# Side-chain substitutions in a nanobody against a BrnT family toxin

The target is a bacterial toxin of the BrnT family, the toxic partner in a toxin–antitoxin pair. The site addressed here is a hydrophobic patch on its strands, bordered by charged side chains and neighboring helices.

Target sequence: MRIEEFIWLPGIIEKILSKHHVTPEAAEQIFYNRPHYRLLEKGRIHGEDMYTASGQTDAGRYLIIFFIIKPSNKALIISARDMDRSERKYYGRKT

Starting nanobody (VHH) sequence: DVQLQASGGGSVQAGGSLRLSCVASQNISEKYFKGWYRQVPGSQRERVALIHEFFILYAGSVEGRFTISRDNAKNSIYLQMNNLKPEDSAVYYCRAFFTDDYWGQGTQVTVSS

Structure prediction before any mutation:
Amino acid sequence: MRIEEFIWLPGIIEKILSKHHVTPEAAEQIFYNRPHYRLLEKGRIHGEDMYTASGQTDAGRYLIIFFIIKPSNKALIISARDMDRSERKYYGRKT
Amino acid sequence: DVQLQASGGGSVQAGGSLRLSCVASQNISEKYFKGWYRQVPGSQRERVALIHEFFILYAGSVEGRFTISRDNAKNSIYLQMNNLKPEDSAVYYCRAFFTDDYWGQGTQVTVSS
């Protein structure tokens, strides 16, 4: 899966930044740094599945990104945060 | 183990309103997606509404008519259904999922014309 563009709904950027201290730039880096994808839920129509993308920023920060895949490989970002301990352990086994 | 109990279904005339409630037997982490699904006999369950932190998603067919909300102090989520149509008739299920996947038993909603 290759994500080509990102969709950030109004207010989501500010809330992720204030609650999780993740910038849009840091979240988007995950998708270019060989992320591990995990399917959370299949959508009813093509291009609407819900995923996580787990990986590291350029600076080495471990993030998990929640998103819906949209047509033309666009990611509708739901949330972005630091991995917790069990998520980092799982991620280490996959990479 | 977490158990979900959905309630608030019933019969209503088209144009009416209902409010569904779903109570969890214990606190469910904010990392979980929580939402409402519905099923008509012979069809697959369909997603109606989801909530995760501050993100909310509705099915196109219910957007503008249905509102999902939550009360974390009561371990509950709600679905306010306004301007109900006969095609909204279904069994409605609440769900919480992330690493685990929990479903309620469902509550029947019947909308007559």

Nothing here was measured: every structure and every effect on binding is a computed prediction. Residues are numbered sequentially along each chain, not by an antibody scheme.

In the starting model, nanobody F33, F55 and F98 covered the patch formed by target L40, M50, F66, I68 and I78. Nanobody Y37, R47 and R95 converged on target E41. Each round altered the reference, meaning the best design so far, and was compared with it. All substitutions are in the nanobody.

## Round 1: E53I

The first substitution was E53I, and predicted affinity worsened sharply. In CDR2, E53 had hydrogen-bonded to target H20 and S79. Isoleucine's side chain cannot make such bonds, which may explain why the variant could not be placed confidently on the toxin.

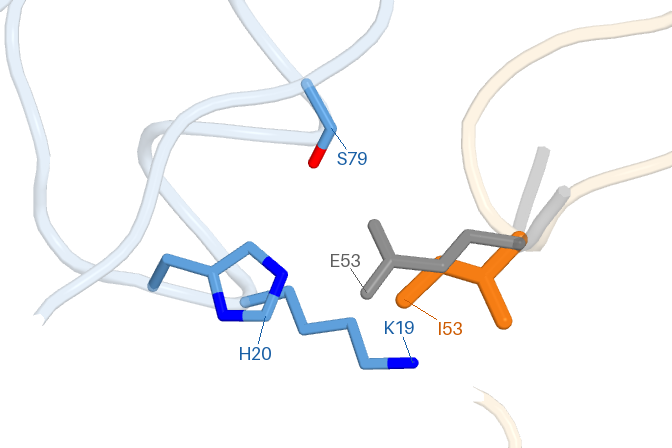
E53I, laid onto the reference pose near target K19, H20 and S79, with the old side chain gray, the new one orange and target residues blue. The close-ups each come from a single predicted structure, whose polar contacts are dashed; the text follows the consensus of the predictions, so the two can differ.

## Round 2: S29D/E30D/K31Y

Once S29D/E30D/K31Y was introduced, the nanobody became a much weaker binder in the model. In CDR1, S29 had made no steady contact, while E30 and K31 had formed salt bridges with target K19 and D84, respectively. Shortening the acid and removing the lysine's charge could have disrupted both, but no reliable complex emerged to show this.

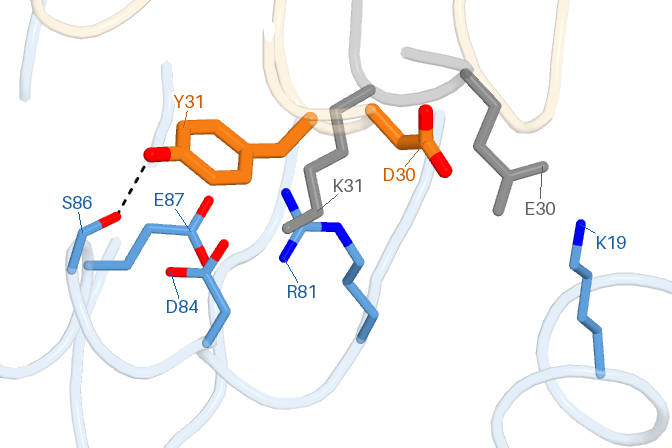
K31Y and E30D near target K19, R81 and D84.

## Round 3: F33W/F55I/F97K

Given F33W/F55I/F97K, the model expected greatly diminished binding. F33 in CDR1 had rested on the hydrophobic patch, F55 in CDR2 against target I68 and I78, and F97 in CDR3 against target E41. With all these rings replaced together and the binding mode uncertain, no single substitution could be blamed.

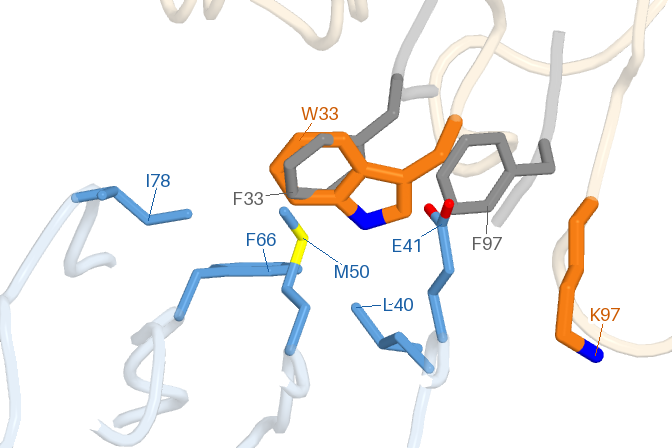
F33W and F97K among target L40, E41, M50, F66 and I78.

## Round 4: E53N

In silico, E53N lowered affinity steeply, again leaving no dependable pose. Asparagine can hydrogen-bond, but it is shorter than glutamate and uncharged. Together with E53I, this suggested that engaging target H20 and S79 takes glutamate's reach, its charge or both.

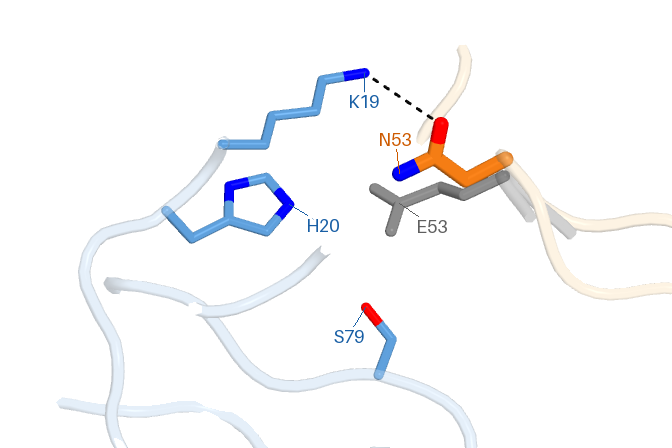
E53N beside target K19, H20 and S79.

## Round 5: F98Q

For the F98Q variant, the computed strength of binding shrank. In CDR3, F98 had lain against target L40 and F66 while its backbone hydrogen-bonded to target R38. Glutamine lost that bond and only grazed target F66, R81 and E87. Nanobody F55 gained target I12, but F33 lost target L40 and F97 lost target E41. A flexible, polar side chain was probably a poor cover for this hydrophobic surface.

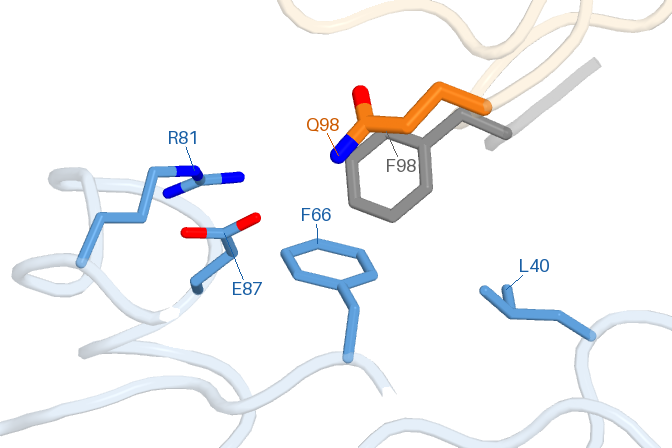
F98Q with target L40, F66, R81 and E87.

## Round 6: F97M

Predicted binding after F97M deteriorated greatly, and the variant found no convincing placement. The ring's only steady partner had been target E41, so the contacts did not explain so large a loss. It may also have supported the shape of CDR3.

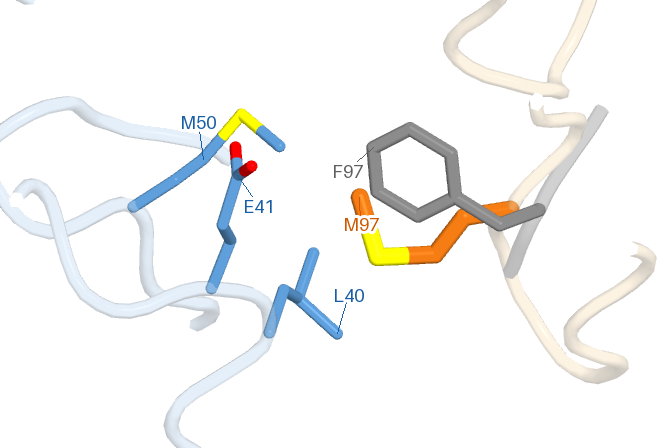
F97M near target L40, E41 and M50.

## Round 7: F55W

Next came F55W, and predicted affinity improved. Tryptophan kept the phenylalanine's contacts with target I68 and I78 and also reached target M50, while nanobody H52 settled against target F66. The larger ring probably covered more of the hydrophobic patch. This variant became the reference.

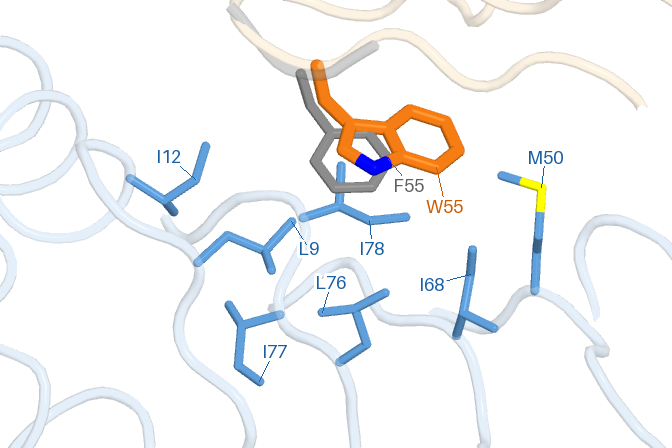
F55W with target M50, I68, I78 and nearby residues.

## Round 8: E53T/F54L/F98L

With E53T/F54L/F98L introduced, the nanobody was predicted to be a far weaker binder, with no trustworthy pose. E53 had bonded to target H20 and S79, its CDR2 neighbor F54 had leaned on target K15 and K19, and F98 had touched target L40, F66 and E87. Rounds 1 and 4 suggested that losing E53 could be enough, so the two leucines could not be judged.

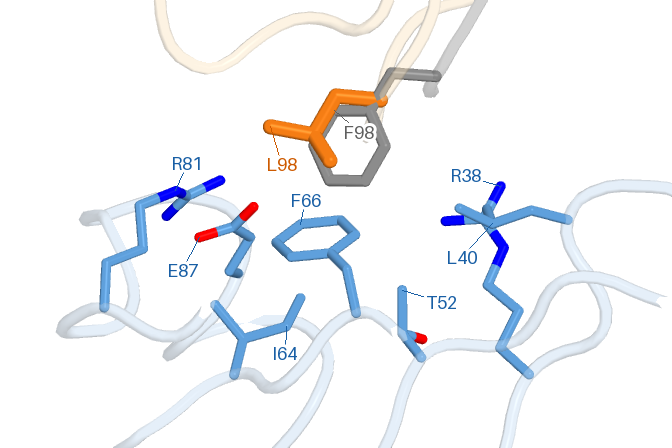
F98L among target R38, L40, F66 and E87.

## Round 9: F98Y

Given F98Y, the model expected improved binding. Tyrosine preserved the backbone hydrogen bond to target R38 and the contacts with target L40 and F66. It also lay against R38 and hydrogen-bonded to target E87, although nanobody H52 lost target F66. A ring tipped with a hydroxyl seemed to suit this boundary between hydrophobic and charged surface. The new reference carried F55W/F98Y.

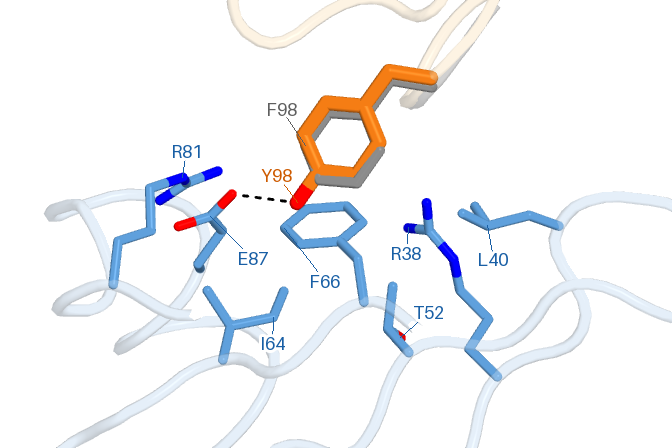
F98Y with target R38, L40, F66 and E87.

## Round 10: Y98I

In silico, Y98I reduced affinity severely. Isoleucine retained only target F66, losing the other contacts and the hydrogen bonds to target R38 and E87. Elsewhere, nanobody F33 lost target L40, E53 lost target S79 and F54 lost target I16. Branching next to the backbone may have shifted CDR3 and unsettled the wider interface.

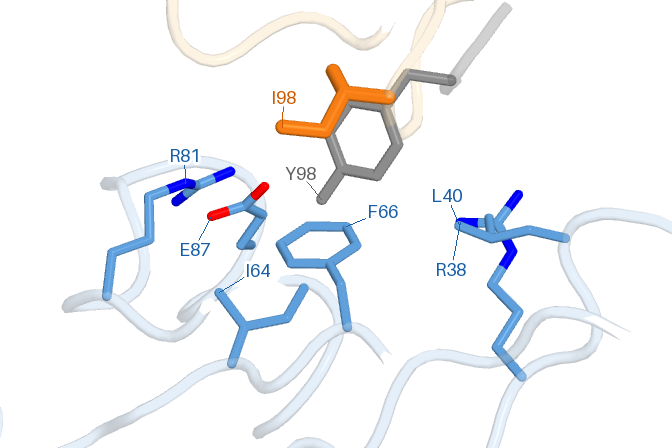
Y98I with target R38, L40, F66 and E87.

## Round 11: H52N/W55F/L57I

For H52N/W55F/L57I, the modelled strength of binding fell steeply, and the pose became uncertain. In CDR2, H52 had only brushed target I78 and S79, and L57 had only brushed target I68. W55F undid an earlier gain, but phenylalanine had supported a complex before, so the other substitutions or the combination probably contributed.

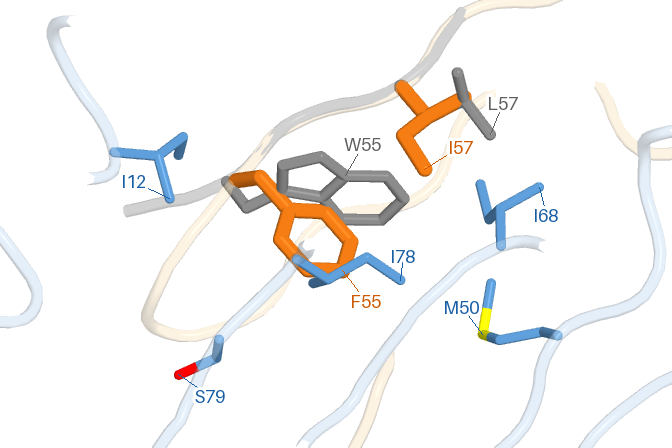
W55F and L57I, laid onto the reference pose near target M50, I68 and I78.

## Round 12: K31N/W55L/F97I

Computed binding after K31N/W55L/F97I deteriorated drastically, and no credible complex formed. Asparagine could not reproduce the salt bridge to target D84, and leucine offered less surface to target M50, I68 and I78. F97 had touched target E41 and M50 in this reference. Any of these changes could have been responsible.

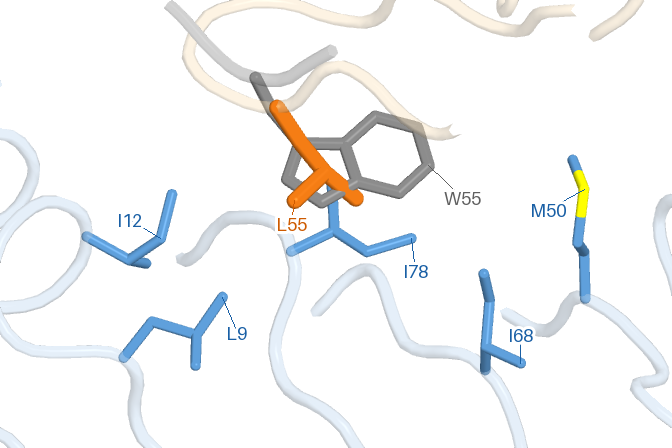
W55L beside target M50, I68 and I78.

## Round 13: F54M

F54M followed, and predicted affinity worsened. The phenylalanine had nestled against target I12, K15, I16 and K19, whereas methionine reached only K15. A broad ring probably fits the isoleucines and the hydrocarbon stems of the lysines better than a thin, flexible chain.

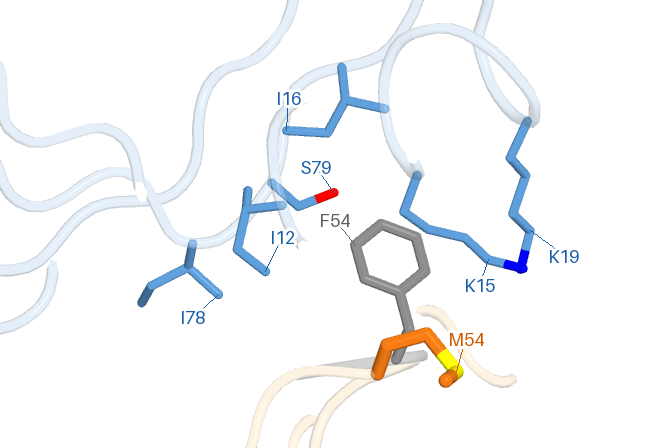
F54M with target I12, K15, I16 and K19.

## Round 14: F33P

Once F33P was introduced, the modelled nanobody was neither a clearly tighter nor a clearly weaker binder. Proline kept target M50 and F66 but gave up target L40 and I78. Nanobody F54 lost target I12 and I16, while H52 moved against target F66 and I78, perhaps compensating. The reference kept F33.

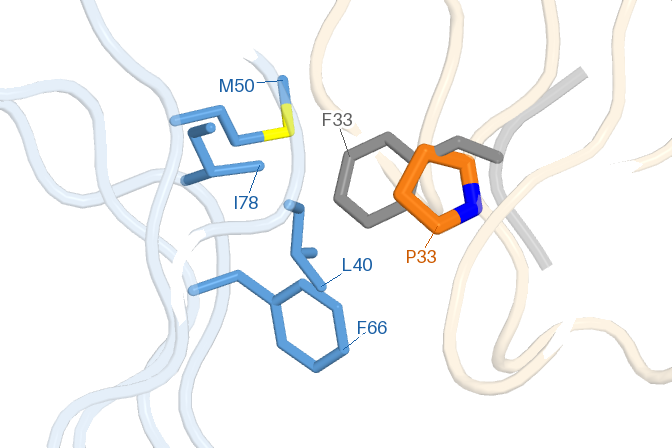
F33P with target L40, M50, F66 and I78.

## Round 15: E30Q

Given E30Q, the model expected essentially unaltered binding. The salt bridge to target K19 disappeared, and glutamine found no lasting partner. Exposed ion pairs often contribute little because water competes for both charges, which may have applied here. The reference kept E30.

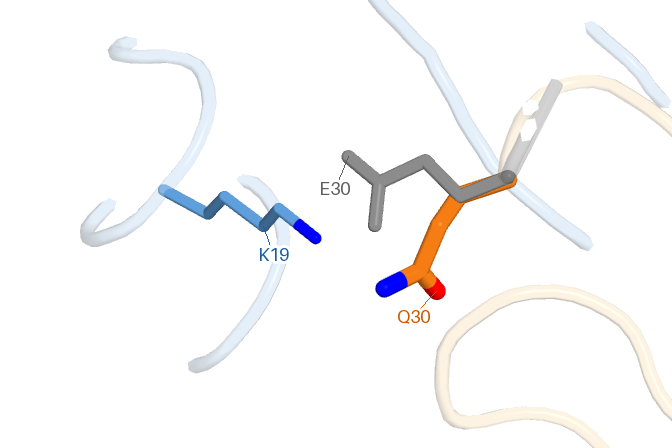
E30Q near target K19.

## Round 16: K31G/W55F/Y98F

In silico, K31G/W55F/Y98F cut affinity sharply and left the placement unresolved. The reversions at 55 and 98 removed the side chains that had reached target M50 and bonded to target E87. Otherwise this was the starting design with K31G, which pointed to the importance of lysine's bridge to target D84, or to glycine loosening CDR1.

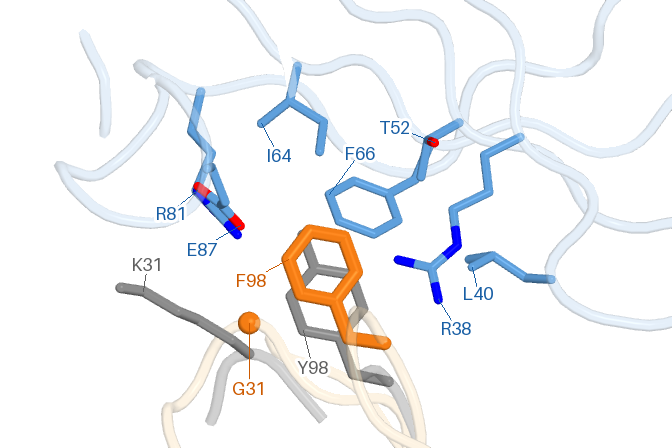
Y98F and K31G with target R38, L40, F66, R81 and E87.

## Round 17: W55N/L57I/Y98T

For W55N/L57I/Y98T, the predicted strength of binding dropped greatly, without a reliable pose. Small polar residues replaced the rings covering target M50, I68 and I78 on one side and target L40 and F66 on the other. Lost hydrophobic coverage was a likely cause, though the effects could not be separated from each other or from L57I.

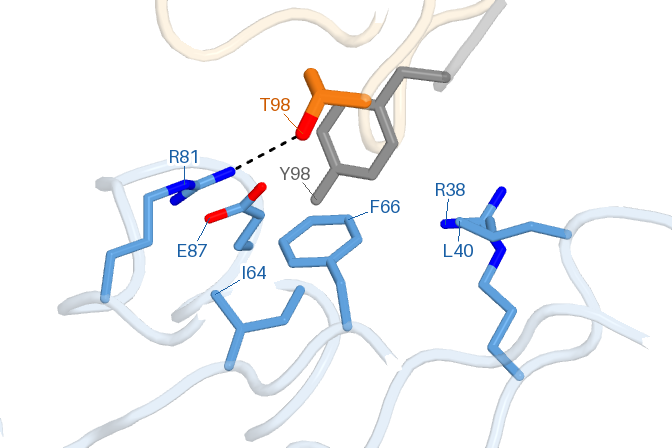
Y98T among target R38, L40, F66 and E87.

## Round 18: E30Y/Y98L/T99W

Modelled binding after E30Y/Y98L/T99W improved. In CDR3, T99 had merely skimmed target R38, whereas tryptophan lay against target R38, I64 and E87 and hydrogen-bonded to E87. L98 kept the backbone bond to R38 and the contact with target F66, but lost target L40 and E87. Y30 gave up the bridge to target K19 and lightly touched target H20 and R81, and nanobody F97 lost target E41.

W99 appeared to take over the tyrosine's role at the edge of the patch, although no variant tested it alone. All three substitutions were carried forward.

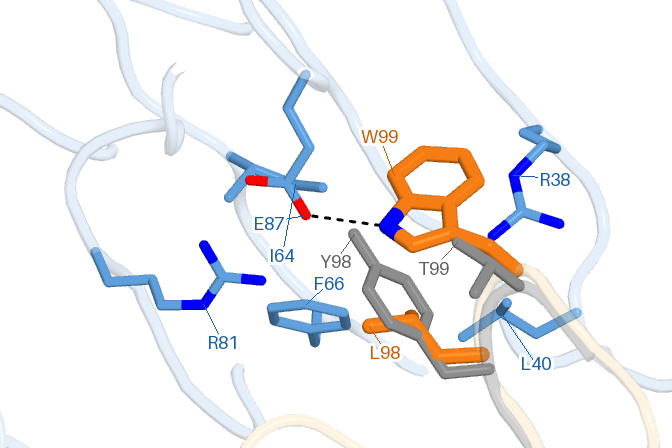
Y98L and T99W with target R38, I64, F66 and E87.

## The resulting design

The best design overall carried E30Y/F55W/F98L/T99W relative to the start. It was predicted to bind far better than the starting nanobody, with a confidently modelled interface.

Final sequence: DVQLQASGGGSVQAGGSLRLSCVASQNISYKYFKGWYRQVPGSQRERVALIHEFWILYAGSVEGRFTISRDNAKNSIYLQMNNLKPEDSAVYYCRAFLWDDYWGQGTQVTVSS

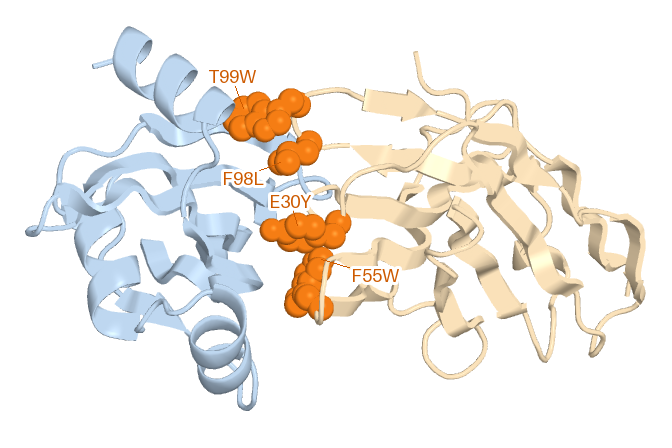
The whole final complex, with the target pale blue, the nanobody pale orange and side chains that differ from the start as orange spheres.

## What this target wants from a binder

The predictions favored broad hydrophobic coverage: tryptophan at nanobody position 55 over target M50, I68 and I78, and phenylalanine at 54 against the target helix bearing K15 and K19. At 98, phenylalanine, tyrosine and, alongside W99, leucine all covered target F66 while keeping the backbone bond to target R38. A ring able to hydrogen-bond to target E87, either Y98 or W99, accompanied both gains in CDR3.

Around this patch, the predictions favored keeping nanobody E53 for target H20 and S79, and probably K31 for target D84. Nanobody Y37, R47 and R95 held target E41 in both the starting and final models, but were never varied. Position 30 did not need its charge, and position 33 tolerated proline.

The models argued against shorter, uncharged residues at 53, methionine at 54 or 97, and glutamine or isoleucine at 98.